# Substitutions in a minibinder against tick Vps25

A binder for this site has to cover exposed aromatic rings while also satisfying the threonines, glutamines and charged side chains beside them. Burying a ring is usually favorable, but a polar group that gives up its water needs a new partner. The site belongs to vacuolar protein-sorting-associated protein 25 (Vps25) from ticks (Ixodoidea), and the binder was a 65-residue miniprotein that met it with its second helix.

Target sequence: MSEFEWPWQYNFPPFFTLQPTLATKEKQLEAWSSLILNYHRAHRAYVLDVTEALSSPLFHNKTISRKLSVEALRDILNAMSERGTVAWADKQRSRCYVFWRSPEEWGKLVYEWADASGHLNSVCTFYELVQGDDTTDTEFAGLDVDVLRLALQALEKQGKAELITFDGSEGVKFF

Starting binder: MSRRLRRLYRRLAELKEMLAAAEAVDAGGGEAARRKARRVIKLRSAIFSVIWDIAEEKDRQRRAQ

Modelled complex:
């Protein structure tokens, strides 16, 4: 087991039914948000598929026979999206990105690597960054390509990178 | 049992009595029935909040050992 630990709320059966009053619901939403982020961080997971997730241990505690409804999960993810910790990947809201580290924070890690490894003023492909031999020991190794793109766009807004498309590949030039 | 837990359990008992009294009201129909339903929902939500606080305090005490 990684360093992930289930919070006490996971074994509290009423946790799985969102309450109608705002004050109580807010308390539940904060606890679910933290659990979702910590779970994805511990598993190095970047994407949540709503249908698949509902049958996973994250949203279905078999020991106490409790599970979230699809409606409750969507409410939680929508609240997280409003706070910027989730971004929906499609209009049907069937998949979302879970930002246990923000795109801006990912961008900082990638830029620090580029600076330290002598890649400033040169072009790297997205593949080299997430799958390449020179990045296997980085925190961003294996990062989802869409999350990487968001991270690099954040750097581009800061003037630290330029996204480039060439020969069917996506790349970035760091400054 | 700590003072905080005693206070929480006392509040829970009070809310359960209030809920039982509210549920026992014979409101018939119409607006009286709607008022009863709203009262019951508010009391159940308050009970939820107290049992949450009890569980949280027990967890905090367990982790402090």

All structures and binding outcomes described here were computed, and none has been measured.

1. The first candidate changed the binder's phenylalanine 48 to valine, serine 49 to threonine, aspartate 53 to glutamate and glutamate 56 to glutamine. Phe48 had rested against the target's Phe12, Pro14, Gln19, Thr24 and Gln28. Ser49 had hydrogen-bonded to target Lys27, Asp53 had formed a salt bridge with that lysine, and Glu56 had touched target Trp8. The binder bearing these substitutions was predicted to stick far worse than the starting design, which remained the running best. It could not be placed reliably on the target. Losing the large ring at 48 was a plausible cause, although the combined changes left that open.

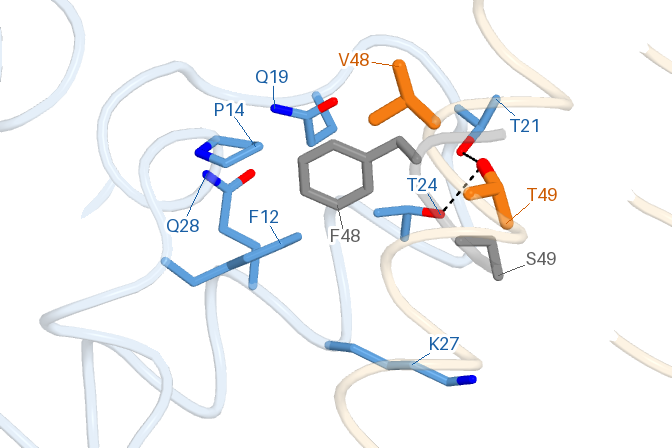
Phenylalanine 48 to valine and serine 49 to threonine, with old side chains in gray, new ones in orange, and target residues including Phe12, Pro14 and Lys27 in blue. The close-ups each come from a single predicted structure, whose polar contacts are dashed; the text follows the consensus of the predictions, so the two can differ.

2. Next, the binder's tryptophan 52 went to isoleucine and aspartate 59 to valine. Trp52 had reached the target's Trp8, Gln9, Phe12, Phe15, Lys27, Gln28 and Ala31, while Asp59 had lain against target Trp8. The pair was a large loss for predicted binding and was dropped. No trustworthy bound arrangement emerged. Isoleucine is hydrophobic but probably could not fill the space of a broad, flat indole, though Val59 may have contributed.

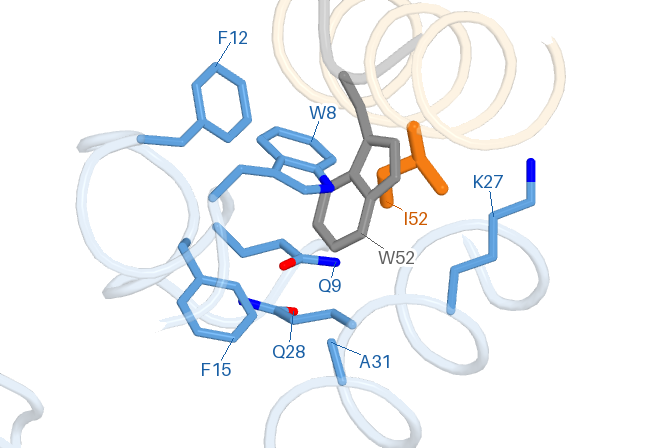
Tryptophan 52 to isoleucine, among target residues including Trp8, Phe12, Phe15 and Lys27.

3. This candidate changed serine 49 to asparagine and glutamate 56 to lysine. The serine had hydrogen-bonded to target Lys27, and the glutamate had leaned on target Trp8. All told, the variant was computed to bind more strongly, and it became the running best. Asn49 hydrogen-bonded to both Thr24 and Lys27 of the target, and Lys56 stayed against Trp8. Elsewhere, binder Trp52 lost touch with target Ala31, and binder Asp53 lost its salt bridge to Lys27. An amide can donate and accept hydrogen bonds at once, which may have suited this polar spot, but the lysine could have shared in the gain.

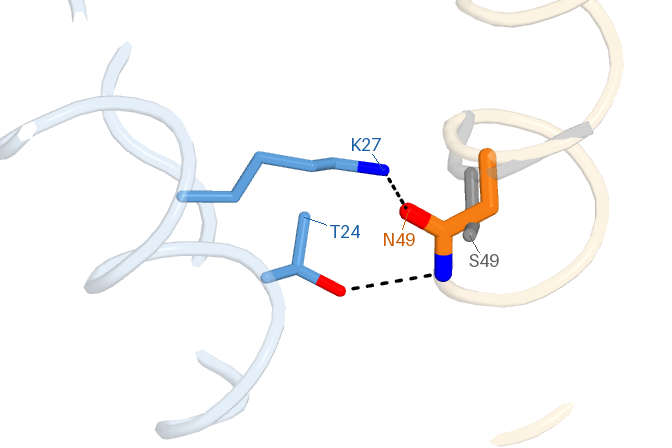
Serine 49 to asparagine, beside target Thr24 and Lys27.

4. On that background, isoleucine 51, which had lain against target Phe12, was changed to glutamate. The substitution left the design a stronger binder in the prediction and was carried forward. Glu51 still touched Phe12, while the salt bridge between binder Arg63 and target Glu5 disappeared. These contacts did not explain the improvement. Possibly the position suited a side chain that could lay its carbons on the ring and turn a polar tip toward water.

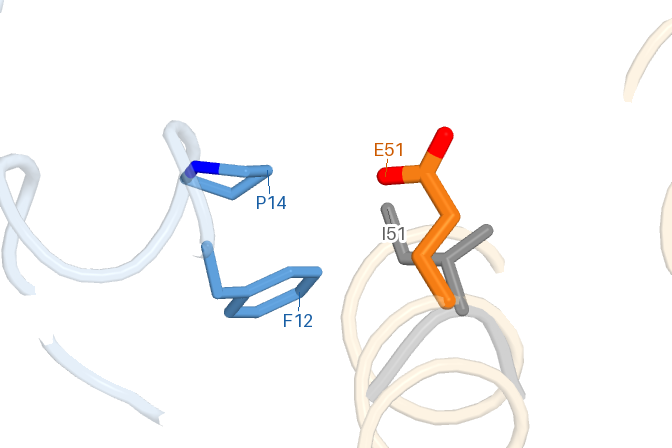
Isoleucine 51 to glutamate, beside target Phe12 and Pro14.

5. Four substitutions came together: arginine 44 to glutamate, serine 45 to aspartate, glutamate 51 to glutamine and lysine 56 to histidine. Arg44 had only grazed target Gln19, Ser45 had hydrogen-bonded to target Thr21, and residues 51 and 56 had touched target Phe12 and Trp8, respectively. The resulting binder was expected to stick better than the running best, and it took over that role. Asp45 hydrogen-bonded to target Thr24 as well as Thr21. Gln51 and His56 kept their aromatic neighbors, and Glu44 made no lasting contact. A carboxylate accepting bonds from neighboring threonines offered the most visible explanation, although it was never tested alone.

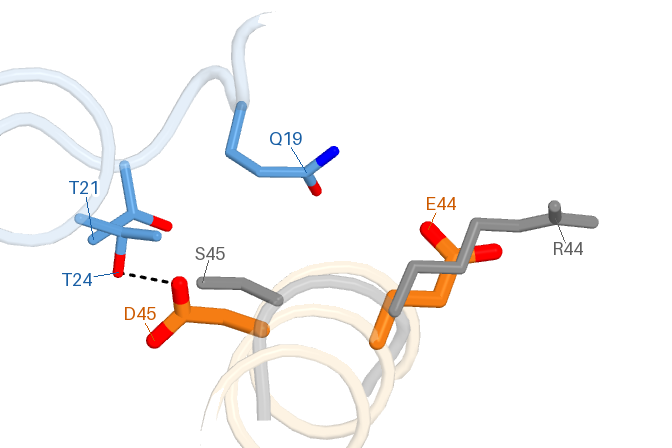
Serine 45 to aspartate and arginine 44 to glutamate, with target Gln19, Thr21 and Thr24.

6. The next candidate changed asparagine 49 to glutamine, alanine 55 to glutamate, histidine 56 to aspartate and aspartate 59 to tyrosine. Asn49 had linked target Thr24 and Lys27. The other residues had all touched target Trp8, with Ala55 also meeting Phe12. The set was a loss for modelled binding, so candidate 5 stayed in place. Gln49 bonded to Thr24 but not Lys27, while the others kept their contacts and Asp56 added a hydrogen bond to Trp8. The missing bond to lysine, or the cost of putting acidic groups against the rings, may have outweighed that addition.

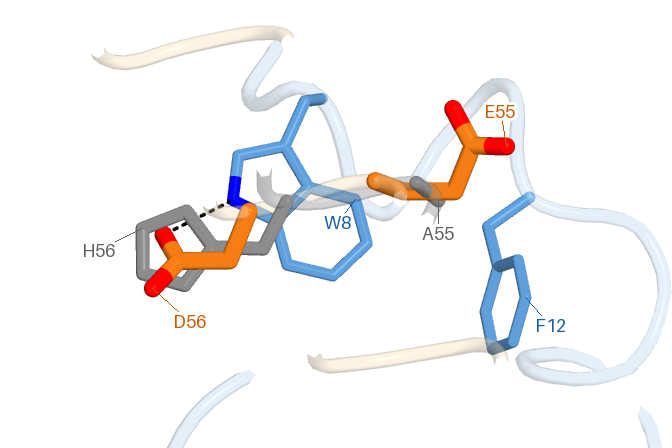
Alanine 55 to glutamate and histidine 56 to aspartate, with target Trp8 and Phe12.

7. Here glutamate 44 went to arginine, glutamine 51 to glutamate, alanine 55 to methionine and histidine 56 to lysine. Glu44 had lacked a steady partner, and the others had shared the target's Trp8 and Phe12 between them. Overall, the variant was predicted to bind about as strongly as the running best and was not kept. Each altered position retained its partners, Arg44 found none, and binder Trp52 picked up contact with target Gln28. This part of the interface appeared tolerant, though opposing effects could have cancelled.

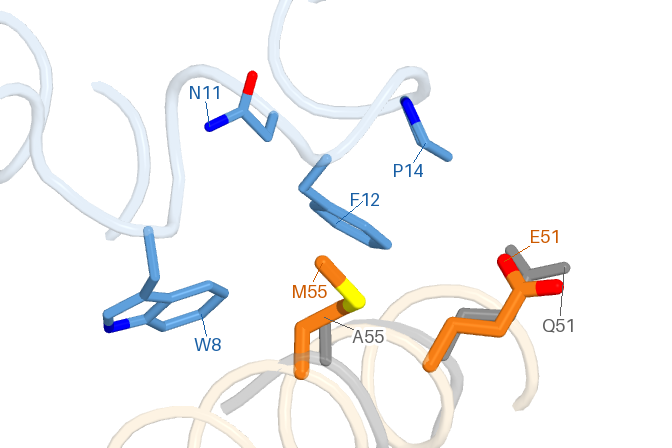
Alanine 55 to methionine and glutamine 51 to glutamate, with target Trp8, Asn11, Phe12 and Pro14.

8. Phenylalanine 48 to valine was then tried alone. The ring had sat among the target's Phe12, Pro14, Gln19, Thr24 and Gln28. The substitution left a far weaker predicted binder and was discarded. Val48 reached only Pro14 and Gln19. Binder Trp52 gained contact with target Gln28 and binder Asp53 regained its salt bridge to target Lys27, without making up the difference. Valine was apparently too short to span this surface, which supported the suspicion raised by candidate 1.

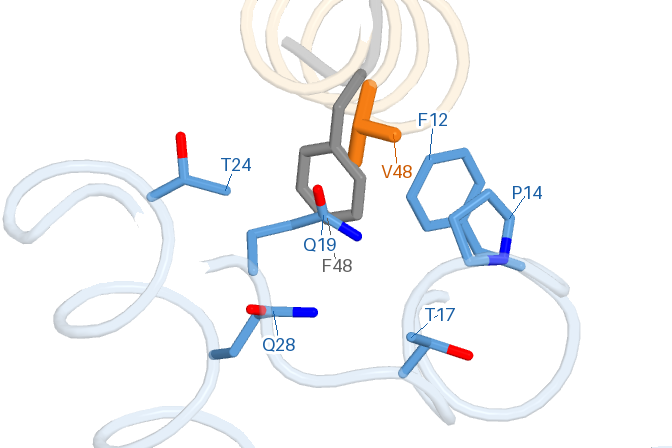
Phenylalanine 48 to valine, among target residues including Phe12, Pro14, Gln19 and Gln28.

9. This candidate changed aspartate 45 to asparagine, asparagine 49 to glutamate, tryptophan 52 to aspartate and histidine 56 to glutamate. Asp45 and Asn49 had supplied the hydrogen bonds to target Thr21, Thr24 and Lys27. Trp52 had contacted target Trp8, Gln9, Phe12, Phe15 and Lys27, and His56 had flanked Trp8. The binder bearing these changes was computed to stick far worse than the running best and was set aside. Its position on the target was too uncertain to assign contacts. A small charged group in place of the indole would leave the aromatic surface poorly covered, which was likely part of the problem.

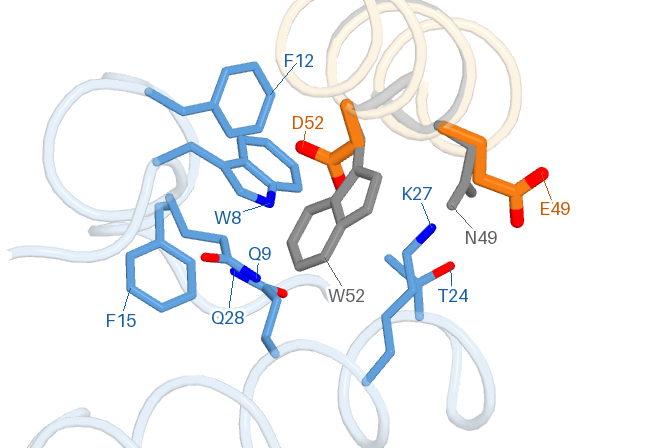
Tryptophan 52 to aspartate and asparagine 49 to glutamate, overlaid on the earlier design's pose, with target residues including Trp8, Phe12, Thr24 and Lys27.

10. Asparagine 49 to histidine was paired with arginine 63 to methionine. Asn49 had bonded to target Thr24 and Lys27, and in the running best Arg63 had again formed its salt bridge with target Glu5. The pair was a loss for predicted binding and was not carried forward. His49 lay against Thr24 and hydrogen-bonded to it but missed Lys27, and Met63 had no stable partner. Either lost interaction could have mattered, although the missing bond to Lys27 echoed candidate 6.

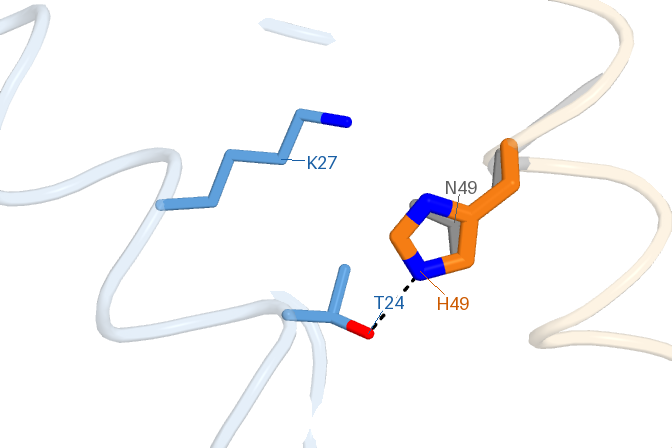
Asparagine 49 to histidine, beside target Thr24 and Lys27.

11. Another set changed phenylalanine 48 to serine, tryptophan 52 to tyrosine, histidine 56 to isoleucine and aspartate 59 to tyrosine. Phe48 and Trp52 had covered the surface around target Phe12, while His56 and Asp59 had bordered target Trp8. Taken together, the variant was modelled to bind far more weakly, and the running best stood. No dependable complex was obtained. Shrinking both central side chains probably removed too much buried surface, but the individual effects could not be separated.

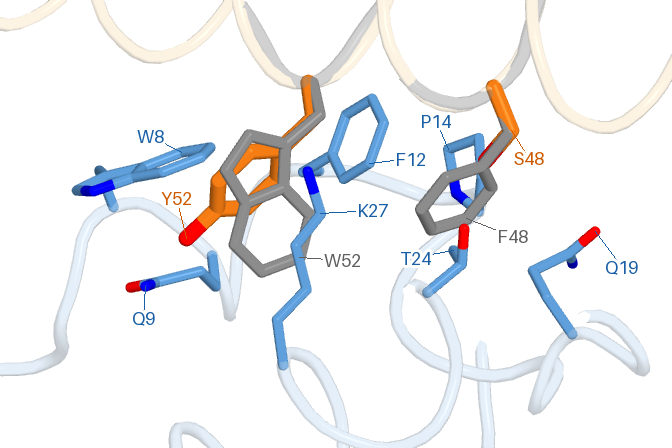
Tryptophan 52 to tyrosine and phenylalanine 48 to serine, overlaid on the earlier design's pose, with target residues including Trp8, Phe12 and Pro14.

12. In the binder's first helix, arginine 4, which had made no consistent contact with the target, was changed to tyrosine. This left an about equally good predicted binder, and the substitution was not adopted. Tyr4 also stayed clear of the target, which probably explained why it made so little difference.

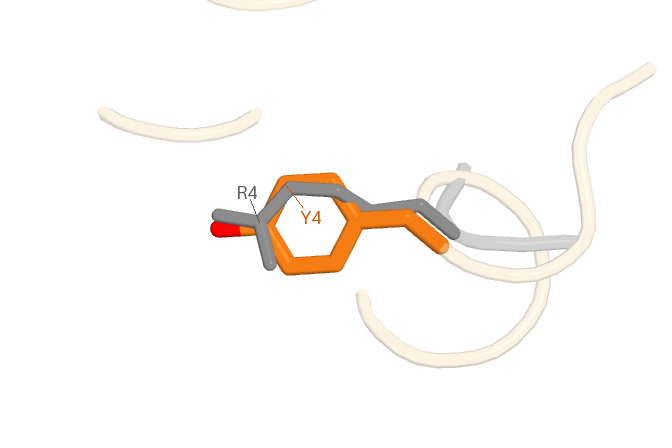
Arginine 4 to tyrosine, with no target residue near enough to be drawn.

13. Phenylalanine 48 to arginine replaced the ring that had spanned target Phe12, Pro14, Gln19, Thr24 and Gln28. The binder bearing it was predicted to stick far worse than the running best and was rejected. The model gave no clear placement on the target. Arginine has ample length, so reach alone seemed insufficient, and the site probably favored a rigid, uncharged ring.

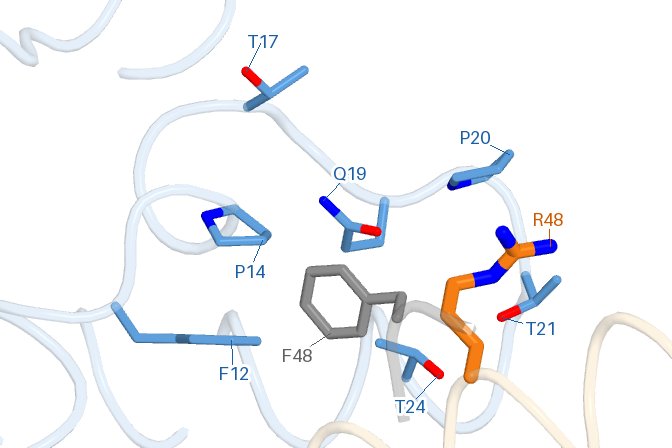
Phenylalanine 48 to arginine, among target residues including Phe12, Pro14, Gln19 and Thr24.

14. Glutamine 51 to glutamate and alanine 55 to methionine were tried without the other changes of candidate 7. Both old residues had touched target Phe12, and Ala55 had also met target Trp8. The pair was essentially neutral for computed binding and was not retained. Glu51 and Met55 kept those same partners, suggesting that position 55 had room for a longer nonpolar side chain but gained little from it.

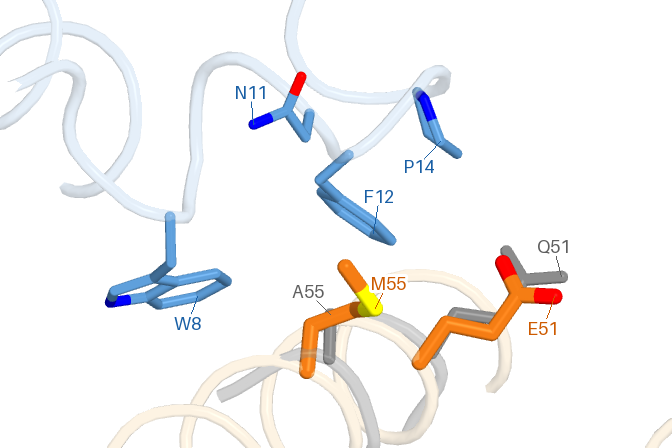
Alanine 55 to methionine and glutamine 51 to glutamate, near target Trp8, Asn11, Phe12 and Pro14.

15. This candidate combined methionine 18 to glutamine with glutamine 51 to glutamate, alanine 55 to methionine and histidine 56 to lysine. Met18, in the first helix, had no regular target contact, and the others had rested on target Trp8, Phe12 or both. All told, the variant was expected to bind much like the running best, which was kept. Gln18 stayed out of the interface, the other positions held their partners, and binder Trp52 added contact with target Gln28. As in candidate 7, that extra contact brought no evident benefit.

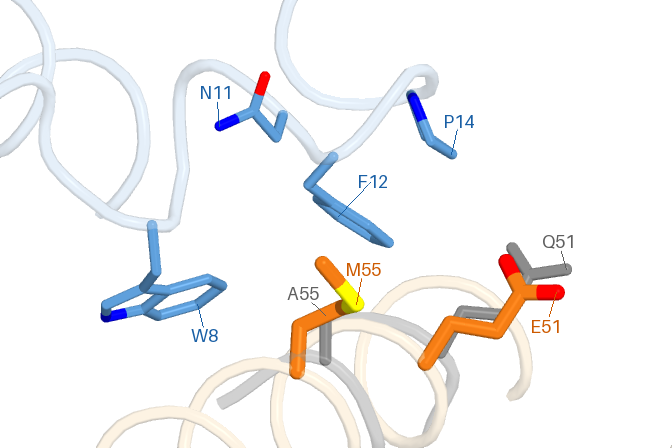
Target Trp8, Asn11, Phe12 and Pro14, shown with the binder's alanine 55 to methionine and glutamine 51 to glutamate.

16. Arginine 63, the salt-bridge partner of target Glu5, was changed to histidine. The substitution left a binder of about equal predicted strength and was not taken up. His63 made no persistent contact, so the bridge appeared dispensable. By inference, His49 was the likelier source of the loss in candidate 10.

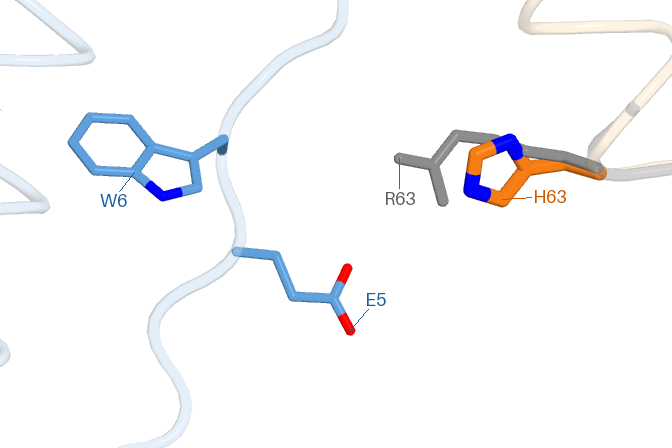
Arginine 63 to histidine, with target Glu5 and Trp6.

Candidate 5 was the best design overall, with a confidently modelled interface and far better predicted binding than the start. It differed from the starting binder by carrying Glu44, Asp45, Asn49, Gln51 and His56.

Final binder: MSRRLRRLYRRLAELKEMLAAAEAVDAGGGEAARRKARRVIKLEDAIFNVQWDIAHEKDRQRRAQ

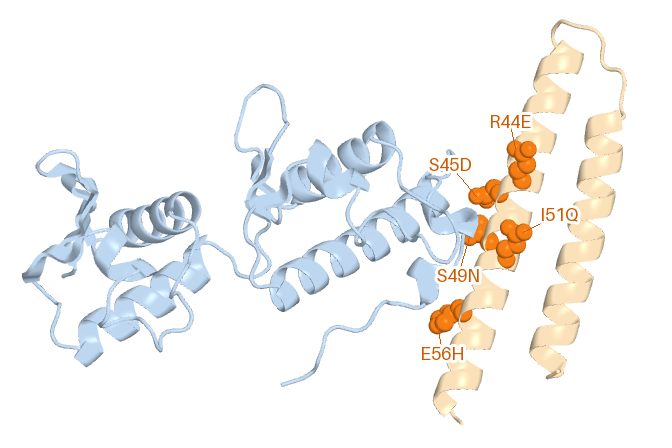
The whole final complex, with the target in pale blue, the binder in pale orange and the side chains that differ from the start as orange spheres.

The predictions favor a binder built around the large aromatic side chains Phe48 and Trp52, the first against target Phe12 and Pro14 and the second against target Trp8, Phe12 and Phe15. Every candidate that replaced either fared far worse, although only Phe48 was tested alone. Beside this core they favor short hydrogen-bonding groups: Asp45 for target Thr21 and Thr24, and Asn49 for target Thr24 and Lys27, each of which arrived with other substitutions.

At binder position 51 they favor a polar residue, glutamate or apparently glutamine, over isoleucine. There is more freedom at 55 (alanine or methionine) and 56 (histidine or lysine), and the salt bridge from 63 seems optional. They argue against small or charged replacements for the central rings and, more tentatively, against residues at 49 that lose the bond to Lys27 or added acidic groups against the target's Trp8.